Client: The target is a DUF2218 domain-containing protein from Yersiniaceae, with this sequence: MFNSIAIVETPHAANYLRKLCIHWQQRFTVEFDTKSGTIDFGNGETTHISVTDRSLKICVSAPQKNCVNELEQIVEEHINRFSRKESLFFNWRMSD

The starting antibody Fv, numbered sequentially along each of VH and VL, is: VH: EVQLVQSGAEVKKPGESLKISCKGSGYSSDNYDIGWVRQMPGKGLEWMGVIEPESGITRYSPSFQGQVTISADKSISTAYLQWSSLKASDTAMYYCARIRYRRRGGNNDAGMDVWGKGTTVTVSS VL: QSVLTQPPSASGTPGQRVTISCSGSSSIIDQYGLYWYQQLPGTAPKLFIYRNNNRPSGVPDRFSGSKSGTSASLAISGLRSEDEADYYCAAFKGWRGTAVFGTGTKVTVL

In silico complex, binder last:
Amino acid sequence: MFNSIAIVETPHAANYLRKLCIHWQQRFTVEFDTKSGTIDFGNGETTHISVTDRSLKICVSAPQKNCVNELEQIVEEHINRFSRKESLFFNWRMSD
Amino acid sequence: EVQLVQSGAEVKKPGESLKISCKGSGYSSDNYDIGWVRQMPGKGLEWMGVIEPESGITRYSPSFQGQVTISADKSISTAYLQWSSLKASDTAMYYCARIRYRRRGGNNDAGMDVWGKGTTVTVSS
Amino acid sequence: QSVLTQPPSASGTPGQRVTISCSGSSSIIDQYGLYWYQQLPGTAPKLFIYRNNNRPSGVPDRFSGSKSGTSASLAISGLRSEDEADYYCAAFKGWRGTAVFGTGTKVTVL
Repeated sequence: MFNSIAIVETPHAANYLRKLCIHWQQRFTVEFDTKSGTIDFGNGETTHISVTDRSLKICVSAPQKNCVNELEQIVEEHINRFSRKESLFFNWRMSD
Repeated sequence: EVQLVQSGAEVKKPGESLKISCKGSGYSSDNYDIGWVRQMPGKGLEWMGVIEPESGITRYSPSFQGQVTISADKSISTAYLQWSSLKASDTAMYYCARIRYRRRGGNNDAGMDVWGKGTTVTVSS
Repeated sequence: QSVLTQPPSASGTPGQRVTISCSGSSSIIDQYGLYWYQQLPGTAPKLFIYRNNNRPSGVPDRFSGSKSGTSASLAISGLRSEDEADYYCAAFKGWRGTAVFGTGTKVTVL
């Protein structure tokens, strides 16, 4: 299992969590509340998201390293579509 | 009834712009993507790209990246295919199709299950 | 990009069985399985087989799909004149289901 984590500074983290989970719950198995969420994409691929008032923490997991990189891009692109005019910086850091 | 209604046939000159449309009805667009397929006269099917209408996120075939723009307006359930400057080689039939992309509870789907009737585009001097 | 290869043509007389092959790499074929489309002359393609061997409602049961390894087949048993069409296999790859279409097979009813 490979993991990658980004911590994104934003005052809108809870809104991004909610929008992302609602968006994907029709296509994937999703469980979430106001503070965290888990999206199970199948085939060992998952995203866990947790929020504070000022940050969005994203952990993507996959059984292959190239799949982790693809998940990073997918999650980042969706959150950027929900961000109106703010710039978000995703500092992805792979762990084992 | 689930339908994809495409805009009418187009006759254009090289260098002109064009935007063709694909309007969906009879289903919830939240669960489906829209793909575009080109068929040049007498040739096979070529996948051009896909859009998720809710987010506006696209993916293009490498052959079409930078050649066309795919967009959507989810408020009217419509996807678009657009050229900024047409070439004679753009003469073809263009289809839209809805795609059920899903990985949930052992149900992995990706097929194009409903197709528009196509828009003929002719580009000639 | 990767290619799904089909014979360019196949033919039979009414009542015969016609089989169309489709081959490609496992990296394309295994994620979502194989799909088959019929395109009658002058019309849009129609989904006939999804996920290797499933038929949508309204597709006759004389159409069947199968897959073994990197090879797949569409079979038409009891061939009829209305089956004269182009047939395309397709596969989907990656997260968004990037489509790869086969080269196409023209079926002629003699």

Consultant: All structures and binding outcomes here are computed predictions, and none has been measured.

Client: What happens in the first step, VH I57F with VH R104G?

Consultant: The ranking hardly moves, so the starting design remains the baseline. In CDR-H2, VH I57 rests against target E77, H78 and R81, and phenylalanine keeps the first two. In CDR-H3, glycine gives up the arginine's hydrogen bond to the target Q25 backbone and its packing against F28. The pose shifts and VH N107 gains a hydrogen bond to target N43, which may offset the losses.

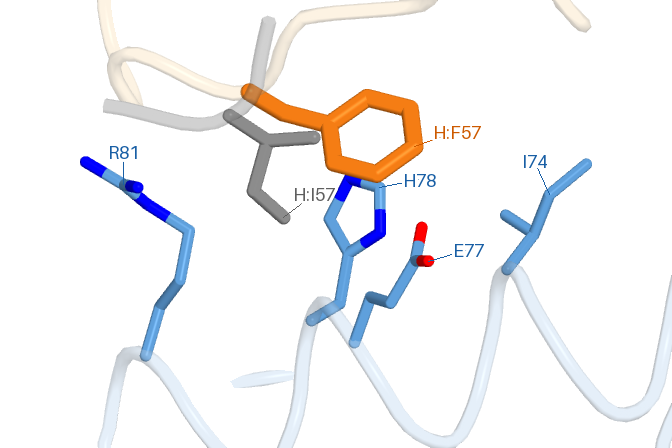
VH I57F is shown by target I74, E77, H78 and R81, with the old side chain gray, the new one orange and target residues blue. Throughout, dashed lines are the polar contacts of just the one model drawn; a bond that most other predictions lack is treated as absent in the text.

Client: What about VH S55D, in CDR-H2?

Consultant: Computed binding drops sharply. The serine only grazes target H78 and R81, and the variant has no reliable pose. An acid near an arginine might look attractive, so these contacts do not explain the drop.

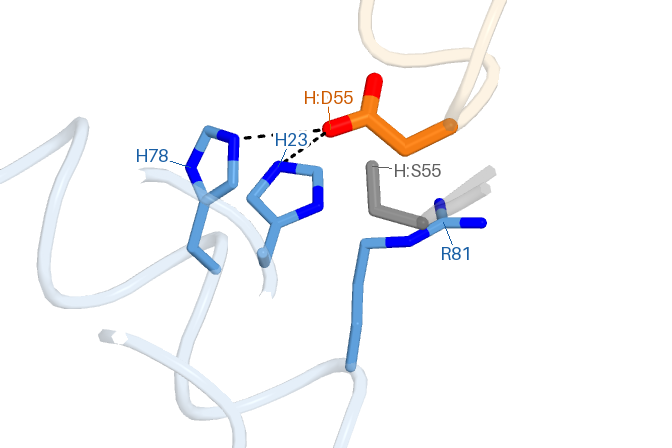
VH S55D is shown with target H23, H78 and R81.

Client: How does VL R96S fare in CDR-L3?

Consultant: It ranks higher and becomes the baseline. Neither residue makes a steady target contact, so the effect is probably indirect. Elsewhere, VL Q31 now packs against target Q64 and VL W95 against target E45, while VH E54 loses its packing with target H23.

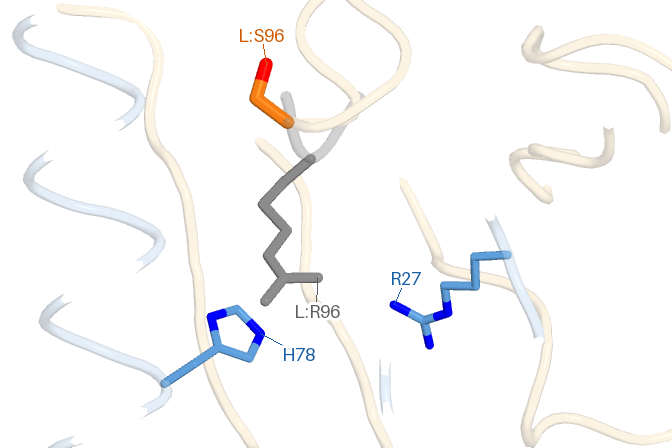
VL R96S is shown with target R27 and H78.

Client: And VH R59Y, in CDR-H2?

Consultant: The calculation strongly disfavors it. VH R59 lies against target I74 and forms a salt bridge with E77 on the same helix. The tyrosine variant cannot be placed with confidence, plausibly because a neutral ring cannot replace that charge pair.

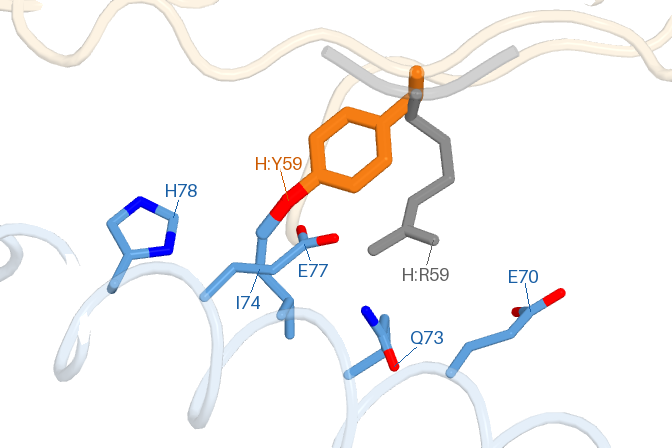
VH R59Y appears beside target I74, E77 and their neighbors.

Client: What do VH Y101D and R102K do in CDR-H3?

Consultant: Together they rank far lower. VH Y101 packs against target R27 and F28, which VH R102 only brushes, and the variant has no dependable pose. Trading an aromatic ring for a small acid beside a phenylalanine is a likely cost, though the step does not separate the mutations.

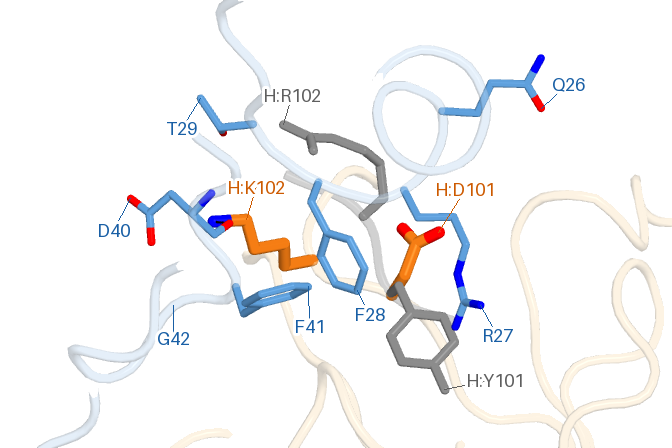
VH Y101D and R102K are shown near target Q26, R27, F28 and F41.

Client: What comes of VH E54D, in CDR-H2?

Consultant: Computed binding goes up, and the mutation is kept. The glutamate hardly touches target H23, whereas aspartate hydrogen-bonds to it and forms a salt bridge with target R27. The charge is unchanged, so the shorter side chain seems to put the carboxylate in a more useful place.

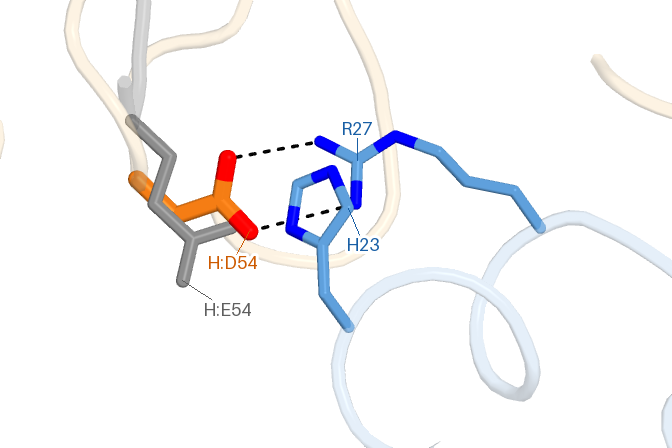
VH E54D is shown with target H23 and R27.

Client: How about VL S27G with Y32L, in CDR-L1?

Consultant: That pair ranks far below the baseline. VL S27 skims target Q64, and VL Y32 skims target N43, E45 and C67. No convincing pose emerges for the variant, and such faint contacts do not explain why. The loop's shape may depend on one of these residues.

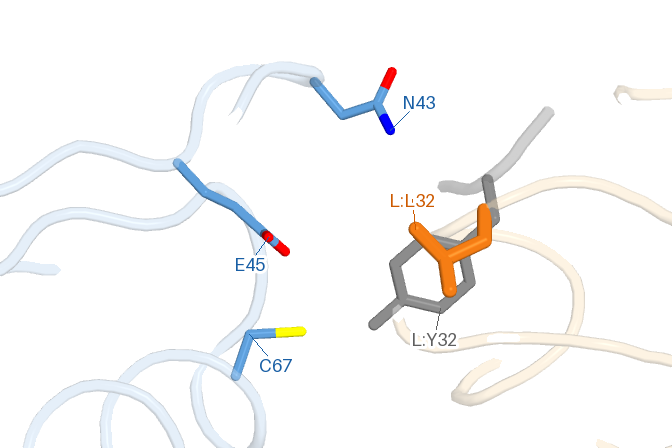
VL Y32L is shown with target N43, E45 and C67.

Client: What about VH R104K together with VL W95S?

Consultant: The calculation favors the pair, and both join the baseline. VH R104 has a backbone hydrogen bond to target T29, while the lysine packs against T29 and forms a salt bridge with target E31. In CDR-L3, the tryptophan covers target F41, E45, E70, L71 and I74. Serine keeps only the F41 packing and the hydrogen bond to E45. The large ring appears dispensable here, although neither mutation can be credited alone.

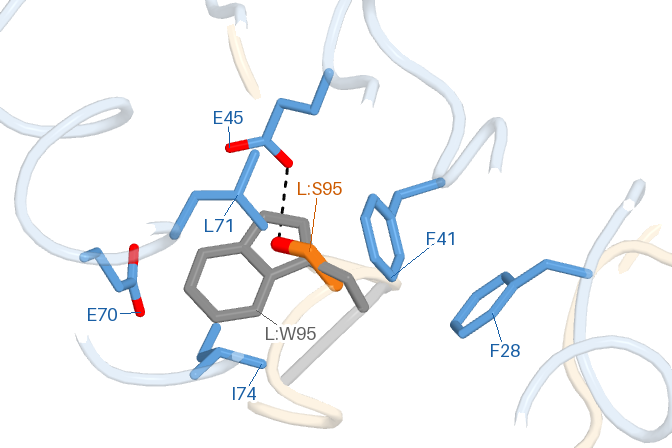
VL W95S is shown among target F28, F41, E45, E70, L71 and I74.

Client: And VL G94P with T98R, both in CDR-L3?

Consultant: This design ranks higher, so both carry forward. VL T98 has no stable target contact, but arginine reaches target E70 to form a salt bridge. Proline, like the glycine, only brushes target F28 and F41, now with N43 too. The added charge pair is a plausible cause, and a stiffer loop may contribute.

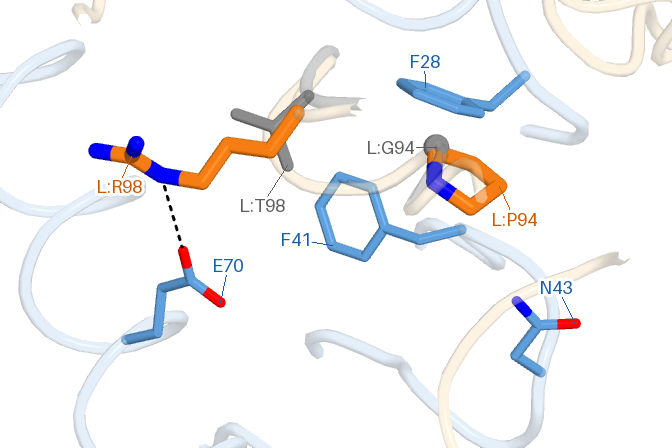
VL G94P and T98R appear with target F28, F41, N43 and E70.

Client: What is the result of VH I57T plus Y101N?

Consultant: Computed binding falls steeply. Threonine keeps the isoleucine's contacts with target E77, H78 and R81. Asparagine still meets target R27 but loses F28, and VH D54 loses its hydrogen bond to target H23. The missing ring is again a suspect, though the smaller, more polar threonine could also matter.

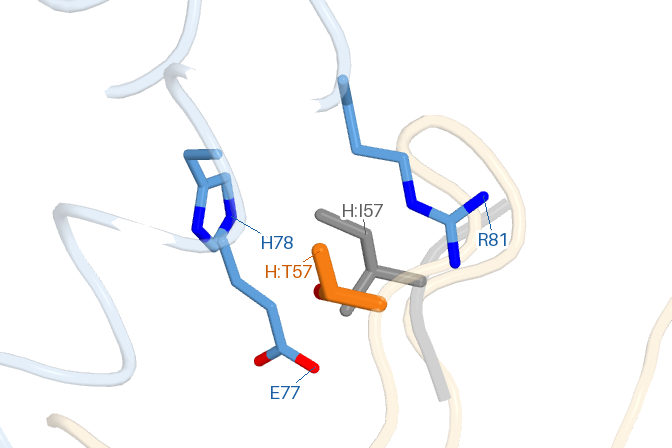
VH I57T is shown against target E77, H78 and R81.

Client: What does VH Y101F do alone?

Consultant: It ranks about level, and the baseline keeps tyrosine. Both rings pack against target R27 and F28, suggesting that the hydroxyl adds little. The bond from VH D54 to target H23 disappears here too, so that loss alone is unlikely to explain the previous step.

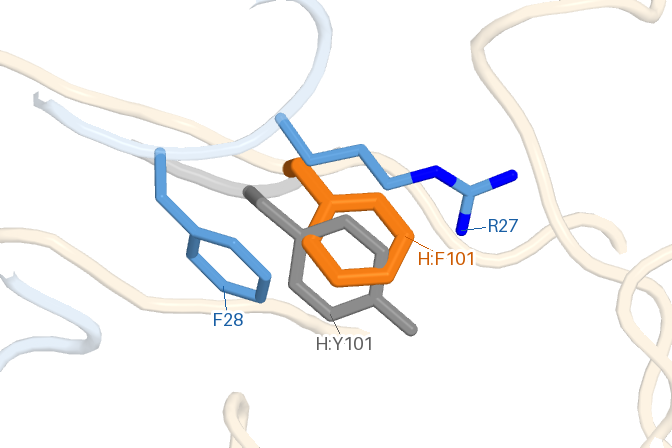
VH Y101F is shown with target R27 and F28.

Client: How about VH D30W, D33W and R103L with VL Q31I?

Consultant: The set is heavily disfavored. In CDR-H1, VH D30 has a backbone hydrogen bond to target R27, and VH D33 forms a salt bridge with it. VH R103 bonds to the target Q26 backbone. None of their replacements holds a steady contact. VL I31 keeps the backbone bond to target N43 but loses the hydrogen bonds to Q64 and N66. Hydrophobic residues seem ill suited to these polar partners, even though VH N31 and E52 pick up contacts with target R27.

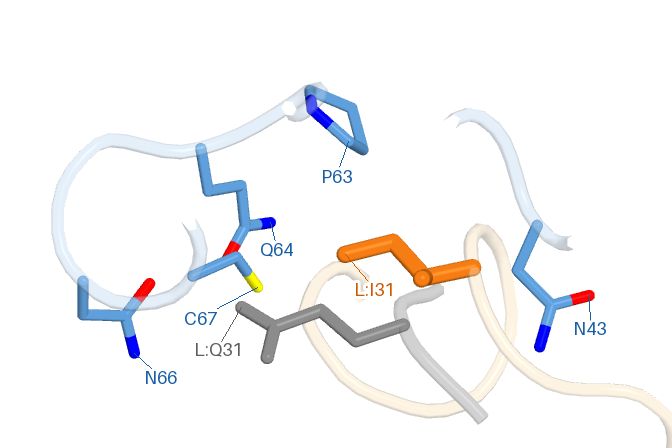
VL Q31I is shown with target N43, P63, Q64, N66 and C67.

Client: What happens with VH E52G, Y101F and K104R plus VL R98Y?

Consultant: The design ranks far lower, with no trustworthy pose. In the baseline, VH E52 in CDR-H2 hydrogen-bonds to target H23 and H78, and VL R98 pairs with target E70. Removing those side chains is the likeliest cost, since VH Y101F is neutral alone and VH K104 by now only grazes target T29.

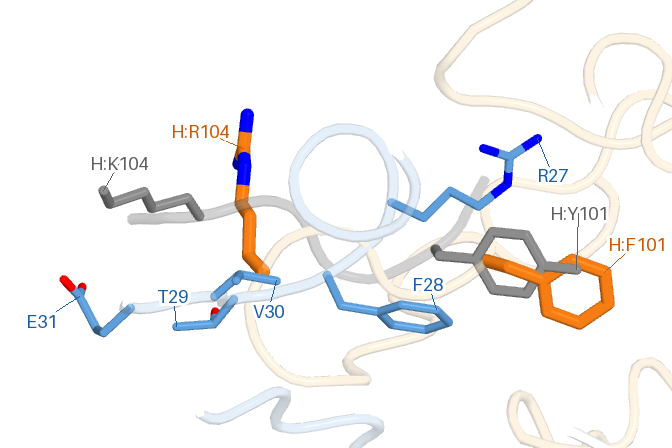
VH K104R and Y101F are laid onto the earlier design's pose, near target R27, F28, T29 and E31.

Client: And VH E52Q with VL S96F?

Consultant: Computed binding goes far down, and the pose becomes uncertain. Glutamine removes the charge facing target H23 and H78, while phenylalanine adds bulk where serine just reaches target E70 and I74. Weaker bonding to the histidines or crowding could each be responsible.

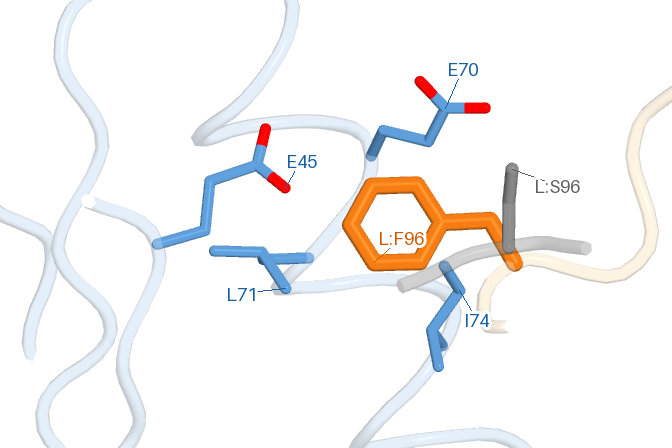
VL S96F is shown near target E45, E70, L71 and I74.

Client: How does VL Q31Y do, in CDR-L1?

Consultant: Computed binding is essentially unchanged, and the baseline stands. Tyrosine keeps the backbone bond to target N43 but exchanges the glutamine's contacts with Q64, N66 and C67 for packing against P63. The glutamine's hydrogen bonds at that patch therefore look replaceable.

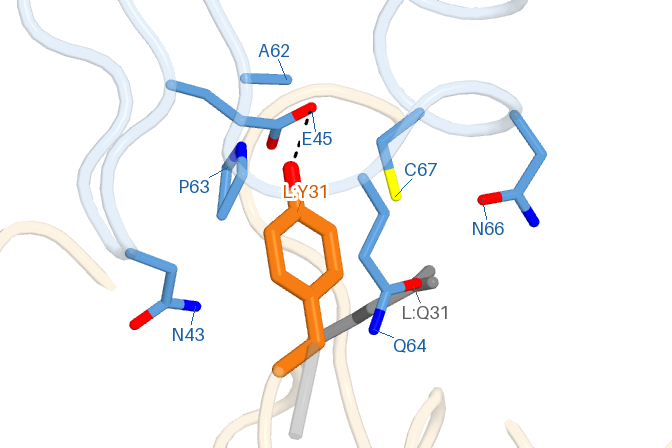
VL Q31Y appears with target N43, P63, Q64, N66 and C67.

Client: What about VH D30L with VL S95G?

Consultant: The pair ranks lower. Leucine preserves the backbone bond to target R27, which needs no particular side chain. Glycine loses the serine's packing against target F41 and its hydrogen bond to E45. That is the more visible loss, but removing the VH acid may also count.

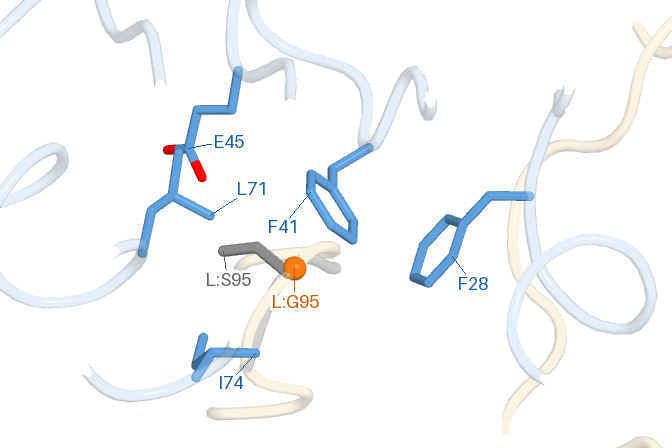
VL S95G is shown with target F28, F41, E45, L71 and I74.

Client: What comes of VH P53M, Y101F, N108S and G111Y?

Consultant: Computed binding rises, and all four enter the baseline. In CDR-H3, VH N108 has no steady contact, whereas serine packs against target F28 and F41 and hydrogen-bonds to the backbones of T29 and D40. VH F101 keeps the ring against target R27 and F28, and neither VH M53 nor Y111 holds a target contact. VH R103 also gains packing against target T29, and VL P94 against target F28. A small polar residue seems to fit closely at VH 108, though the other mutations may help by reshaping the loops.

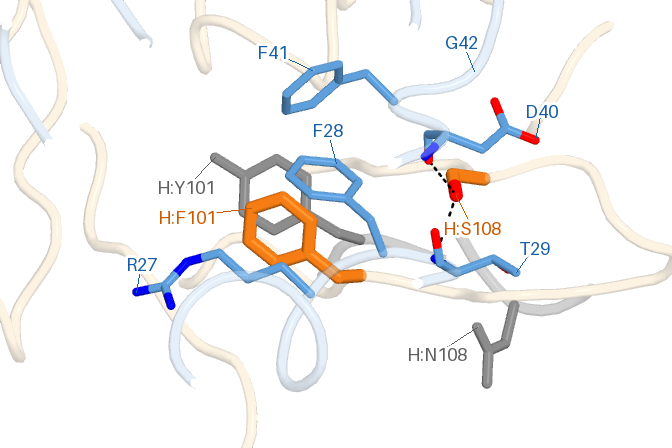
VH N108S and Y101F are shown with the old binder laid onto the new pose, near target R27, F28, T29, D40 and F41.

Client: And VH D30L with VL Q31G?

Consultant: The calculation disfavors them. VH D30 now only brushes target Q26, and leucine brushes Q26 and R27. VL position 31 stays in faint contact with target N43 and Q64 either way. The contacts leave this decline unexplained.

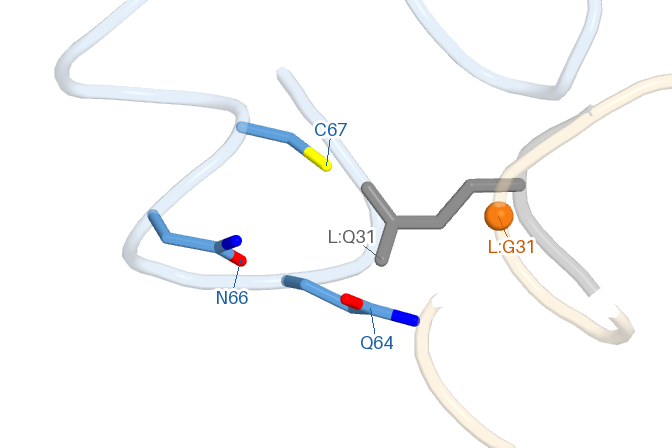
VL Q31G is shown with target Q64, N66 and C67.

Client: Which design ranks highest overall?

Consultant: The current baseline does, far above the start and with a confidently predicted interface. It carries VH P53M, E54D, Y101F, R104K, N108S and G111Y, with VL G94P, W95S, R96S and T98R.

Its sequence is: VH: EVQLVQSGAEVKKPGESLKISCKGSGYSSDNYDIGWVRQMPGKGLEWMGVIEMDSGITRYSPSFQGQVTISADKSISTAYLQWSSLKASDTAMYYCARIRFRRKGGNSDAYMDVWGKGTTVTVSS VL: QSVLTQPPSASGTPGQRVTISCSGSSSIIDQYGLYWYQQLPGTAPKLFIYRNNNRPSGVPDRFSGSKSGTSASLAISGLRSEDEADYYCAAFKPSSGRAVFGTGTKVTVL

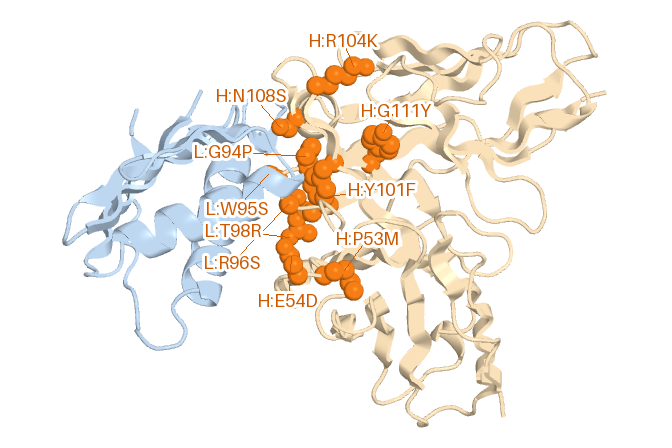
The final complex is shown with the target pale blue, the binder pale orange and side chains that differ from the start as orange spheres.

Client: What does this target want from a binder?

Consultant: The predictions favor matched charges around an aromatic patch. Target H23, R27 and H78 are met by acids at VH 33, 52 and 54, with aspartate preferred over glutamate at 54. The target's acids are met by bases: VH R59 pairs with E77, VL R98 with E70, and VL K93 with E45 and E70.

Around target F28 and F41, the favored designs have tyrosine or phenylalanine at VH 101, and the best has small hydrogen-bonding serines at VH 108 and VL 95. VH I57 supplies packing along the target helix bearing E77, H78 and R81, while VH R103 holds the target Q25 backbone.

The calculation argues against aspartate at VH 55 and tyrosine at VH 59. It also disfavors designs that remove the ring at VH 101, strip the acids at VH 30, 33 or 52, or put glycine at VL 95, although those warnings rest on combined mutations.